Editing a nanobody against a tetratricopeptide repeat protein

The surface covered by this nanobody stretched across the helices and connecting loops of a tetratricopeptide repeat protein from Avibacterium avium. It mixed aromatic and aliphatic side chains with asparagines, many acidic residues and the occasional arginine. All the structures and outcomes here were computed, so a design's score is a prediction of binding and not a measurement.

Target sequence: MKFTKTLFATVLFSFSVLGATQVVYAYTAEQEKQFQQALEAAYNDDFDTAFKLFQSLEKQGVSEAEYNLGLMYQNGFGTKQDYAEAEKWFRKAAEQEVPDAQYNLGVMYLEGRGVKQDYFEAEKWFRKAAEVGEANAQNNLGLMYLEGRGVAQNSVEAEKWLRKAAEQGEAGAQFLLGDMYLEGQGVAQNDSEAVKWFGKAAEQEVP

Starting nanobody: EVQLVESGGGVVQPGGSLRLSCVASRITVSDNFMAWYRQTPGNQRDWLATIIPNGSTFYADSVKGRFTVSRDNAKNTVYLQMNSLRPEDTALYYCRDMRGNYWGQGTLVTVSS

This is the structural model for those sequences.
């Protein structure tokens, strides 16, 4: 099982009254323990337990639990699949700046699942996640520039975002960046660079 | 509008095989980077395999040697042959046109005793 989540940063509250105010979220040791228990339950296919624990954490204001509830509704884990519920939970987490939720909300607008398709909303949410380094969002934002969806077509912007994702190992971006070099789109045509990026995506196998 | 329709998912025992199909409309599979992804609970979609226009194929380490991507251009269909299946291959499997950024609806594969 690959229940992957963004690591909870234990956020310590700290501040200086004289020069700057920093608001730092702190999750309690018990909240961290509950979150790990929820992940362990999901890992062992105990989705009923995982769902209950994420619900409890959500009621305590743990934003990553809202994201995980969204995933559970999206995939029907511990509940009936429900894209409208998934959108609701992804939105709550996305508004609290959980990047994976911002990415998933962007995908829902891009595909028109749980919400009416809206490329402008998709671009907005992808940009928020991409700007903080979420690789899948960087890939999708790059594709939106490449195809002119939700933004004016711009191969230079596309290359910029796709390269950021590709350097993080996002396979789709590695293939797309390779294709951009092969075609000379947004970059000077270069077969050697194309082969390099295709190779980074995976081991090559000729049929 | 572009549509990708996956089929062939189901329940299979460990060590078994399945072949997934992805029928495309409004794009030509032989002109595009066609890929297979899978998604498990709590995870993002993981890339598995790609076939590019010249017929070259590429695989993630986790499936190399067990999975084979191919296509039938006359049927405008991409395939994923999955052999030696393991419980960790249980997932929702998606077909994707990588450049067009079109996804299918997914087909569920369950590997269990």

Residues are numbered sequentially along each chain, not by an antibody scheme. In the starting model, the binder's Phe33, Trp47, Thr50, Phe58 and Met98 gathered around target Phe175, while CDR3 reached toward target Asn140, Glu147 and Arg149. Each round edited the current lead, the best design up to that point, beginning with this nanobody.

Round 1 made Met98Leu + Gly100Asn + Tyr102Phe in CDR3 and scored far below the starting design. Leu98 still lay against target Phe175 but gave up methionine's contact with Gly172. The Gly100 backbone and Tyr102 had both hydrogen bonded to target Arg149; now Asn100 only grazed it and Phe102 simply rested against it. Either the poorer packing or the lost bonds could have contributed.

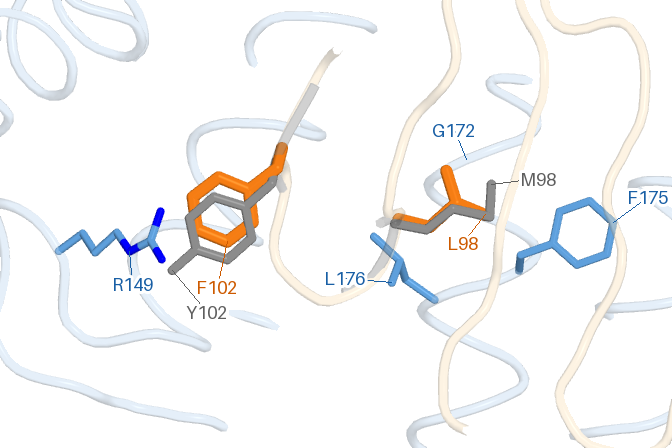
Met98Leu and Tyr102Phe are shown with old side chains in gray, new ones in orange, and target Arg149, Gly172 and Phe175 in blue. Dashes in these pictures mark polar contacts in a single prediction; a bond that most other predictions lack is treated as absent in the text.

Round 2, Phe33Trp + Phe58Ile + Tyr59Trp, also came in far below the current lead. Phe33 in CDR1 and Phe58 in CDR2 had both pressed against target Phe175 and Phe198, and the Tyr59 backbone had bonded to that of target Glu203. The variant could not be placed reliably, so disruption of the aromatic cluster was only an inference.

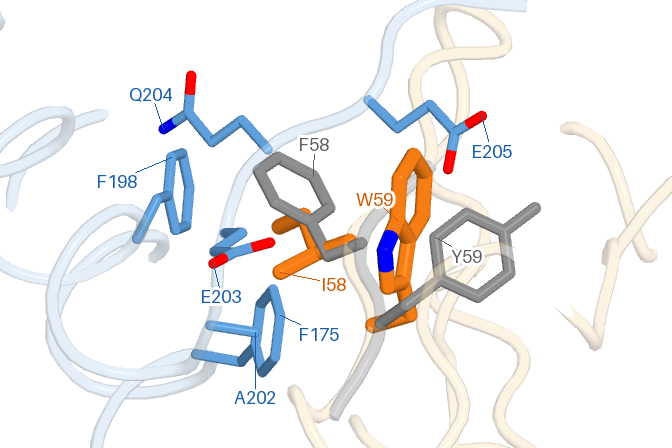
Phe58Ile and Tyr59Trp are overlaid on the earlier pose beside target Phe175, Phe198 and Glu203.

In round 3, Gly55Lys + Arg99Lys scored below the current lead. Position 55 in CDR2 made no lasting contact either way. Arg99 in CDR3 had formed salt bridges with target Glu147 and Asp179 and a hydrogen bond with Gln185, whereas lysine only skimmed the site and the pose shifted. The charge was unchanged at 99, which suggested that arginine's broad guanidinium group was needed to span these partners.

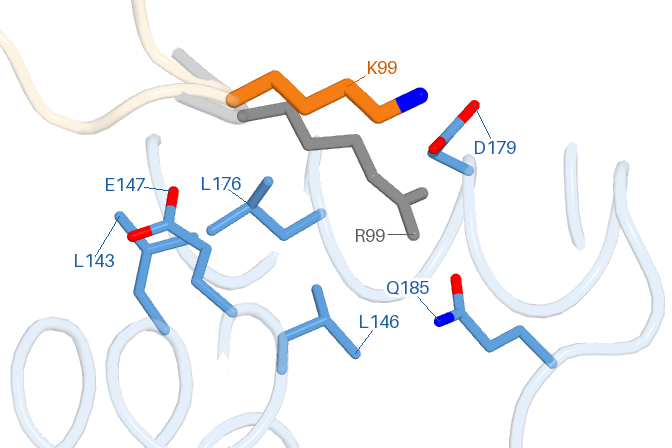
Arg99Lys is shown among target Glu147, Leu176, Asp179 and Gln185.

Round 4 paired Asn32Arg + Tyr102Phe and scored above the current lead, so both edits were carried forward. Position 32 in CDR1 had no stable target contact before or after. Removing the hydroxyl at 102 left a light touch on target Arg149 in place of a hydrogen bond. Extra positive charge may have suited the acidic target, but the contacts did not explain the gain.

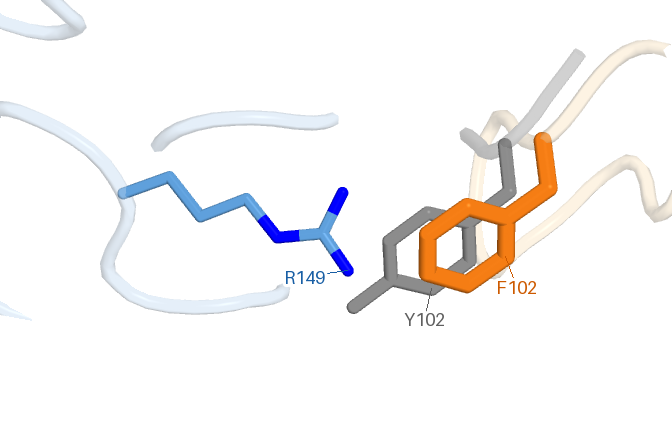
Tyr102Phe is shown next to target Arg149.

With Ser56Gly + Phe58Leu, round 5 fell far below the new lead. Ser56 had no regular partner, but the binder's Phe58 had sat against target Phe175, Phe198 and Ala202. No dependable binding mode emerged. Leucine may have been a poor substitute for a flat ring, or glycine may have loosened CDR2.

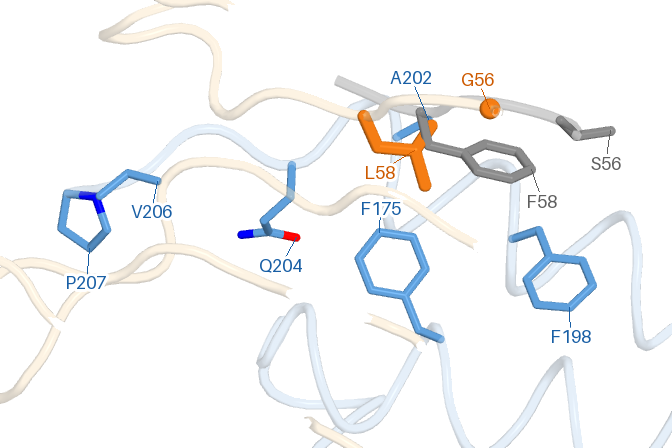
Phe58Leu and Ser56Gly appear with target Phe175, Phe198 and Ala202.

Round 6 tried Phe58Asp + Tyr59Met, which scored far below the current lead. Tyr59 had only brushed target Ala202 and Glu203 in this lead, making Phe58 the likelier source of the loss. The pose was uncertain, but a carboxylate would be costly to bury against the target's phenylalanines.

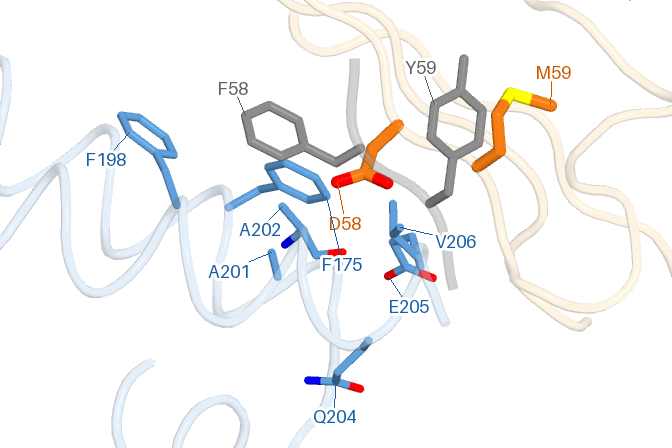
Phe58Asp and Tyr59Met are drawn near target Phe175, Phe198 and Ala202.

Thr50Met + Arg96Gln + Asn101Trp put round 7 below the current lead. Met50 kept threonine's contact with target Phe175, and Gln96 lost arginine's faint contacts. Trp101 exchanged a hydrogen bond to target Asn140 for packing against Leu110 and Asn140 and a bond to Glu111. Meanwhile the binder's Arg99 lost its bond to target Gln185, so the new contacts may have come at the expense of CDR3's existing fit.

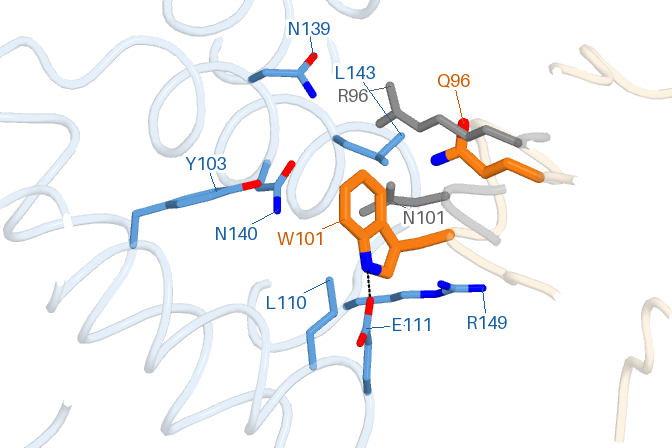
Asn101Trp and Arg96Gln are shown with target Leu110, Glu111, Asn140 and Leu143.

Round 8 combined Phe33Tyr + Thr50Ile + Ser56Leu and landed far below the current lead. The binder's Phe33 and Thr50 had both bordered target Phe175, while Ser56 made no consistent contact. Crowding around that ring was plausible, but without a trustworthy pose no edit could be singled out.

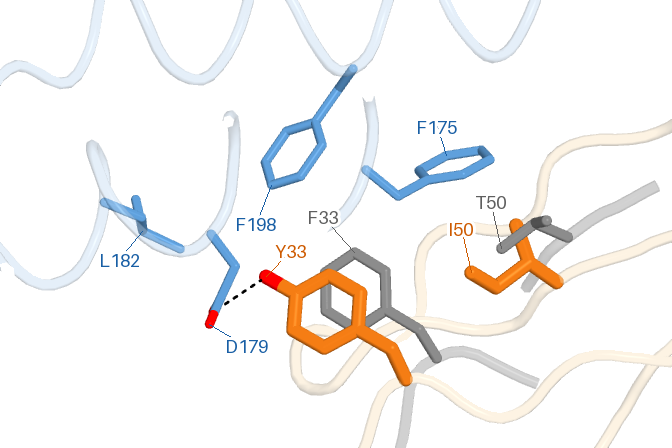
Phe33Tyr and Thr50Ile appear beside target Phe175, Asp179 and Phe198.

Round 9 introduced Arg96Asn + Gly100Asn + Asn101Ser and scored above the current lead; all three CDR3 edits were kept. Asn96 dropped arginine's marginal contacts. Asn100 hydrogen bonded to target Arg149, as the glycine backbone had, and Ser101 retained the bond to target Asn140 while leaving Leu143. The pose shifted, and the backbone of framework Trp103 gained hydrogen bonds to target Glu111 and Arg113, with the binder's Phe102 now settled against target Leu110 and Glu111. This reseating probably underlay the gain, though it belonged to the edits as a set.

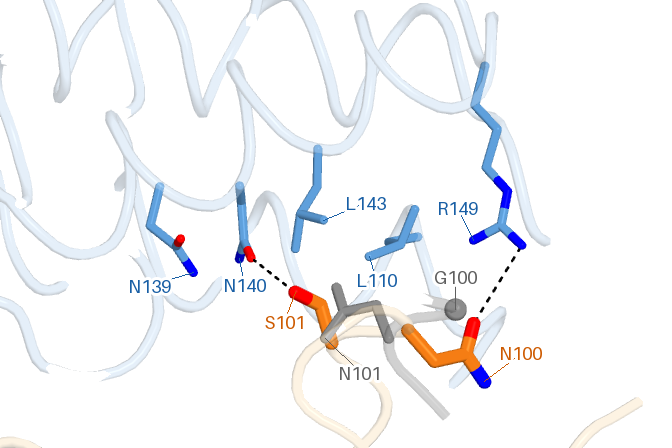
Asn101Ser and Gly100Asn are shown with target Asn140, Leu143 and Arg149.

In round 10, Tyr59Leu + Met98Ala + Phe102Tyr scored far below this new lead. Tyr59 had scarcely met target Ala202, but Met98 had leaned on target Phe175, and Phe102 on Leu110 and Glu111. The variant found no convincing placement. Alanine presumably left a gap, and the restored hydroxyl may not have suited the new surroundings of 102.

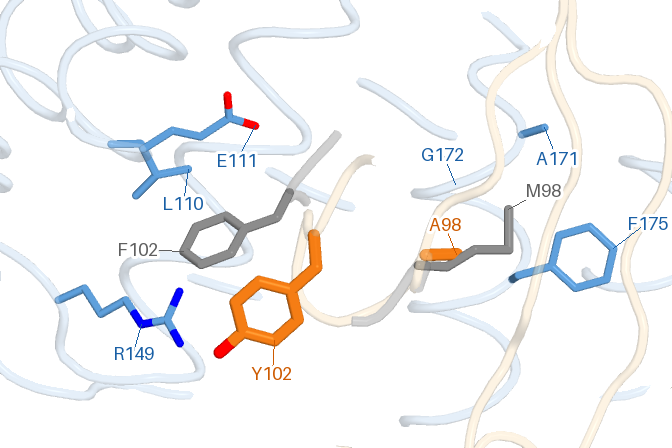
Met98Ala and Phe102Tyr are overlaid on the earlier pose with target Leu110, Glu111 and Phe175.

Round 11, Tyr59His + Arg99Leu, finished far below the current lead. Tyr59 had little direct contact to lose, whereas leucine at 99 could not reproduce arginine's salt bridges to target Glu147 and Asp179. That was the natural explanation, although the complex was too uncertain to confirm it.

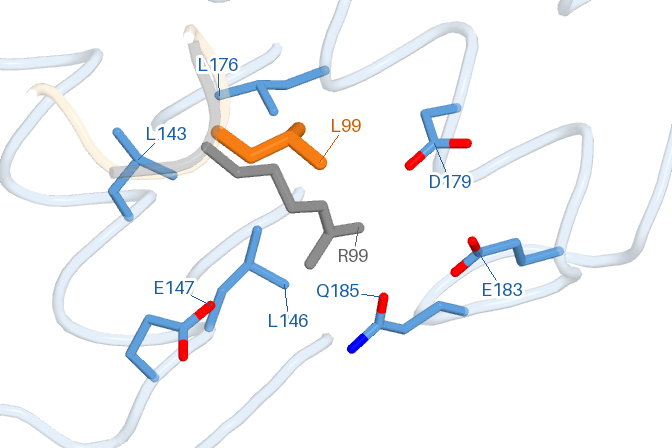
Arg99Leu is overlaid on the earlier pose among target Glu147, Asp179 and Gln185.

Phe33Trp + Phe102Leu followed in round 12 and scored far below the current lead. The binder's Phe33 had fitted against target Phe175, Asp179 and Phe198, and its Phe102 against Leu110 and Glu111. No reliable pose remained. The indole may have been too large for the first site, or leucine ill shaped for the second.

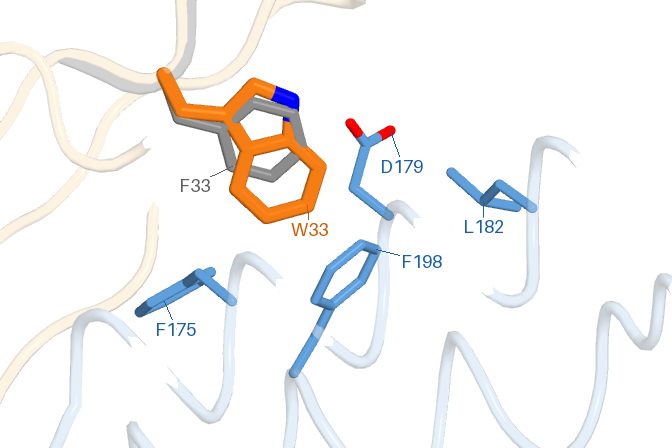
Phe33Trp is overlaid on the earlier pose beside target Phe175, Asp179 and Phe198.

Round 13 made Ile52Val + Arg99Met, which came out below the current lead. In CDR2, Ile52 had grazed target Phe198, and valine instead lay against Phe175. Met99 preserved arginine's packing with target Leu176 but none of its bonds to Glu147, Asp179 and Gln185. Added nonpolar contact, including some from the binder's Met98, apparently did not compensate.

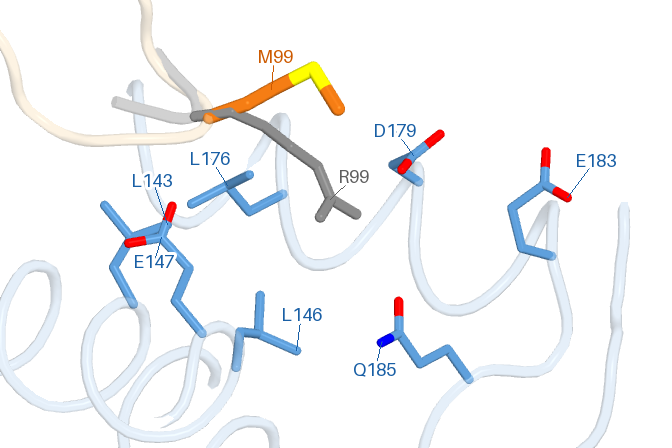
Arg99Met is drawn with target Glu147, Leu176, Asp179 and Gln185.

For round 14 the edits were Thr50Ile + Phe58Tyr + Tyr59Asp, and the score was far below the current lead's. The original CDR2 residues had together faced target Phe175, Phe198 and Ala202; their replacements could not be located with confidence. Even a hydroxyl at 58 may have been unwelcome, but extra bulk at 50 or an acid near the target's glutamates could also have been responsible.

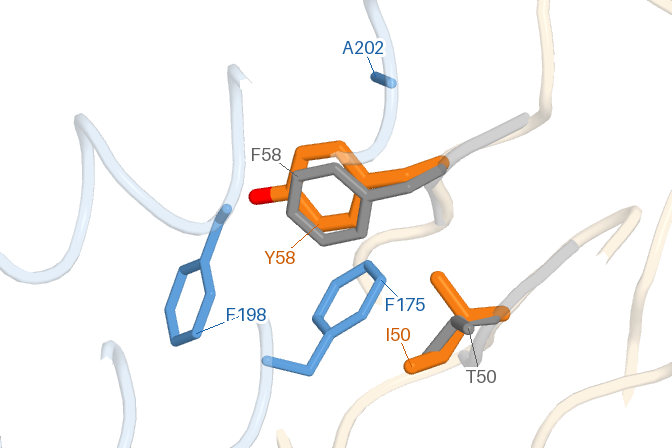
Phe58Tyr and Thr50Ile are overlaid on the earlier pose with target Phe175, Phe198 and Ala202.

Round 15 tested Phe58Tyr + Arg99Ile + Ser101Ala and likewise scored far below the current lead. The edits altered a ring facing target Phe175 and removed the polar side chains that had engaged target Glu147, Asp179 and Asn140. With no well-defined pose, their effects could not be separated.

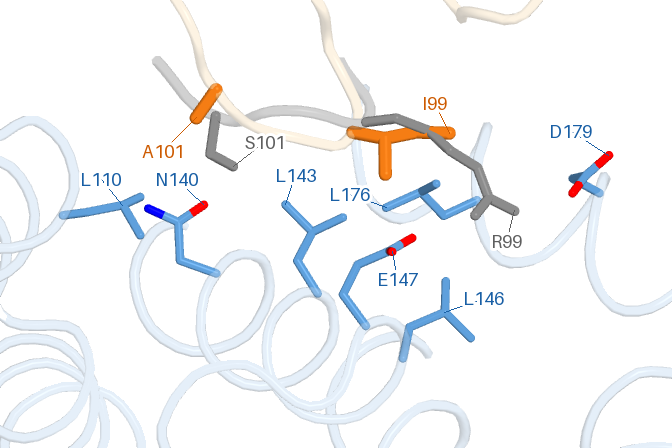
Arg99Ile and Ser101Ala appear with target Asn140, Glu147 and Asp179.

In round 16, Phe33Tyr + Asn100Gly scored below the current lead. Tyr33 kept phenylalanine's packing and added a hydrogen bond to target Asp179, while Gly100 held target Arg149 through its backbone. However, the binder's Trp103 lost its backbone bond to target Glu111. Asn100 may have helped to seat CDR3, or burying the new hydroxyl may have cost more than its bond returned.

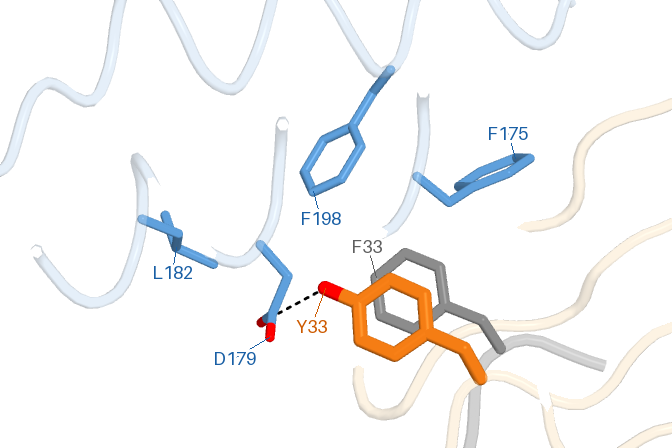
Phe33Tyr is shown against target Phe175, Asp179 and Phe198.

Round 17, Tyr59His + Phe102Ile, ended below the current lead. His59 touched target Ala202 as lightly as tyrosine had, but Ile102 lost the ring's hold on target Leu110 and Glu111. The pose moved and the binder's Trp103 again lost its bond to Glu111, pointing to 102 as the likelier cause.

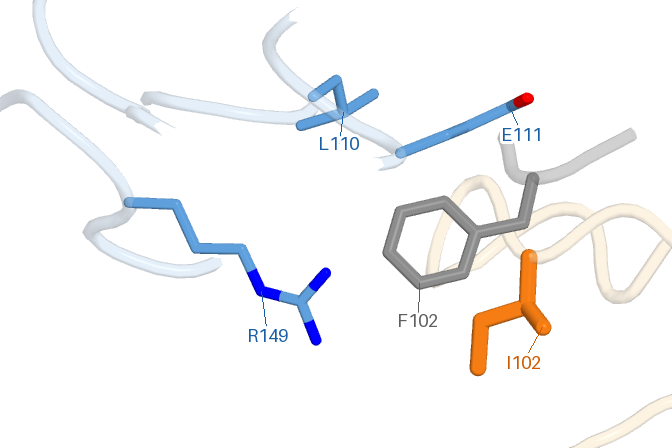
Phe102Ile is drawn near target Leu110, Glu111 and Arg149.

The best design overall came from round 9 and carried Asn32Arg + Arg96Asn + Gly100Asn + Asn101Ser + Tyr102Phe. It scored above the start, with an interface predicted at moderate confidence.

Final nanobody: EVQLVESGGGVVQPGGSLRLSCVASRITVSDRFMAWYRQTPGNQRDWLATIIPNGSTFYADSVKGRFTVSRDNAKNTVYLQMNSLRPEDTALYYCNDMRNSFWGQGTLVTVSS

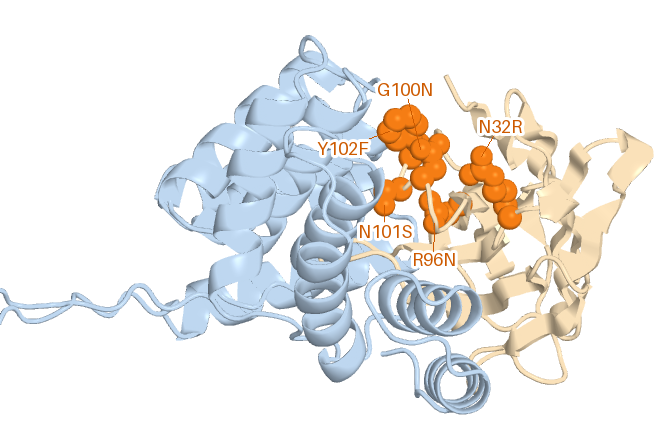
The final complex is shown with the target in pale blue, the binder in pale orange and side chains that differ from the start as orange spheres.

The predictions favored a binder that enclosed target Phe175 and Phe198 with phenylalanines at 33 and 58, supported by Trp47, a small threonine at 50 and a flexible methionine at 98. They favored arginine at 99 to bridge target Glu147 and Asp179, followed by compact hydrogen bonding residues at 100 and 101 for target Arg149 and Asn140. Alongside Arg32 and Asn96, the preferred arrangement had phenylalanine at 102 against target Leu110 and Glu111, and the Trp103 backbone bonded to Glu111 and Arg113. Because edits always came in groups, these preferences remained inferences. On that evidence, the things to avoid were replacing Phe58 or Arg99 even conservatively, adding bulk at 33, 50 or 101, and putting an aliphatic side chain at 102.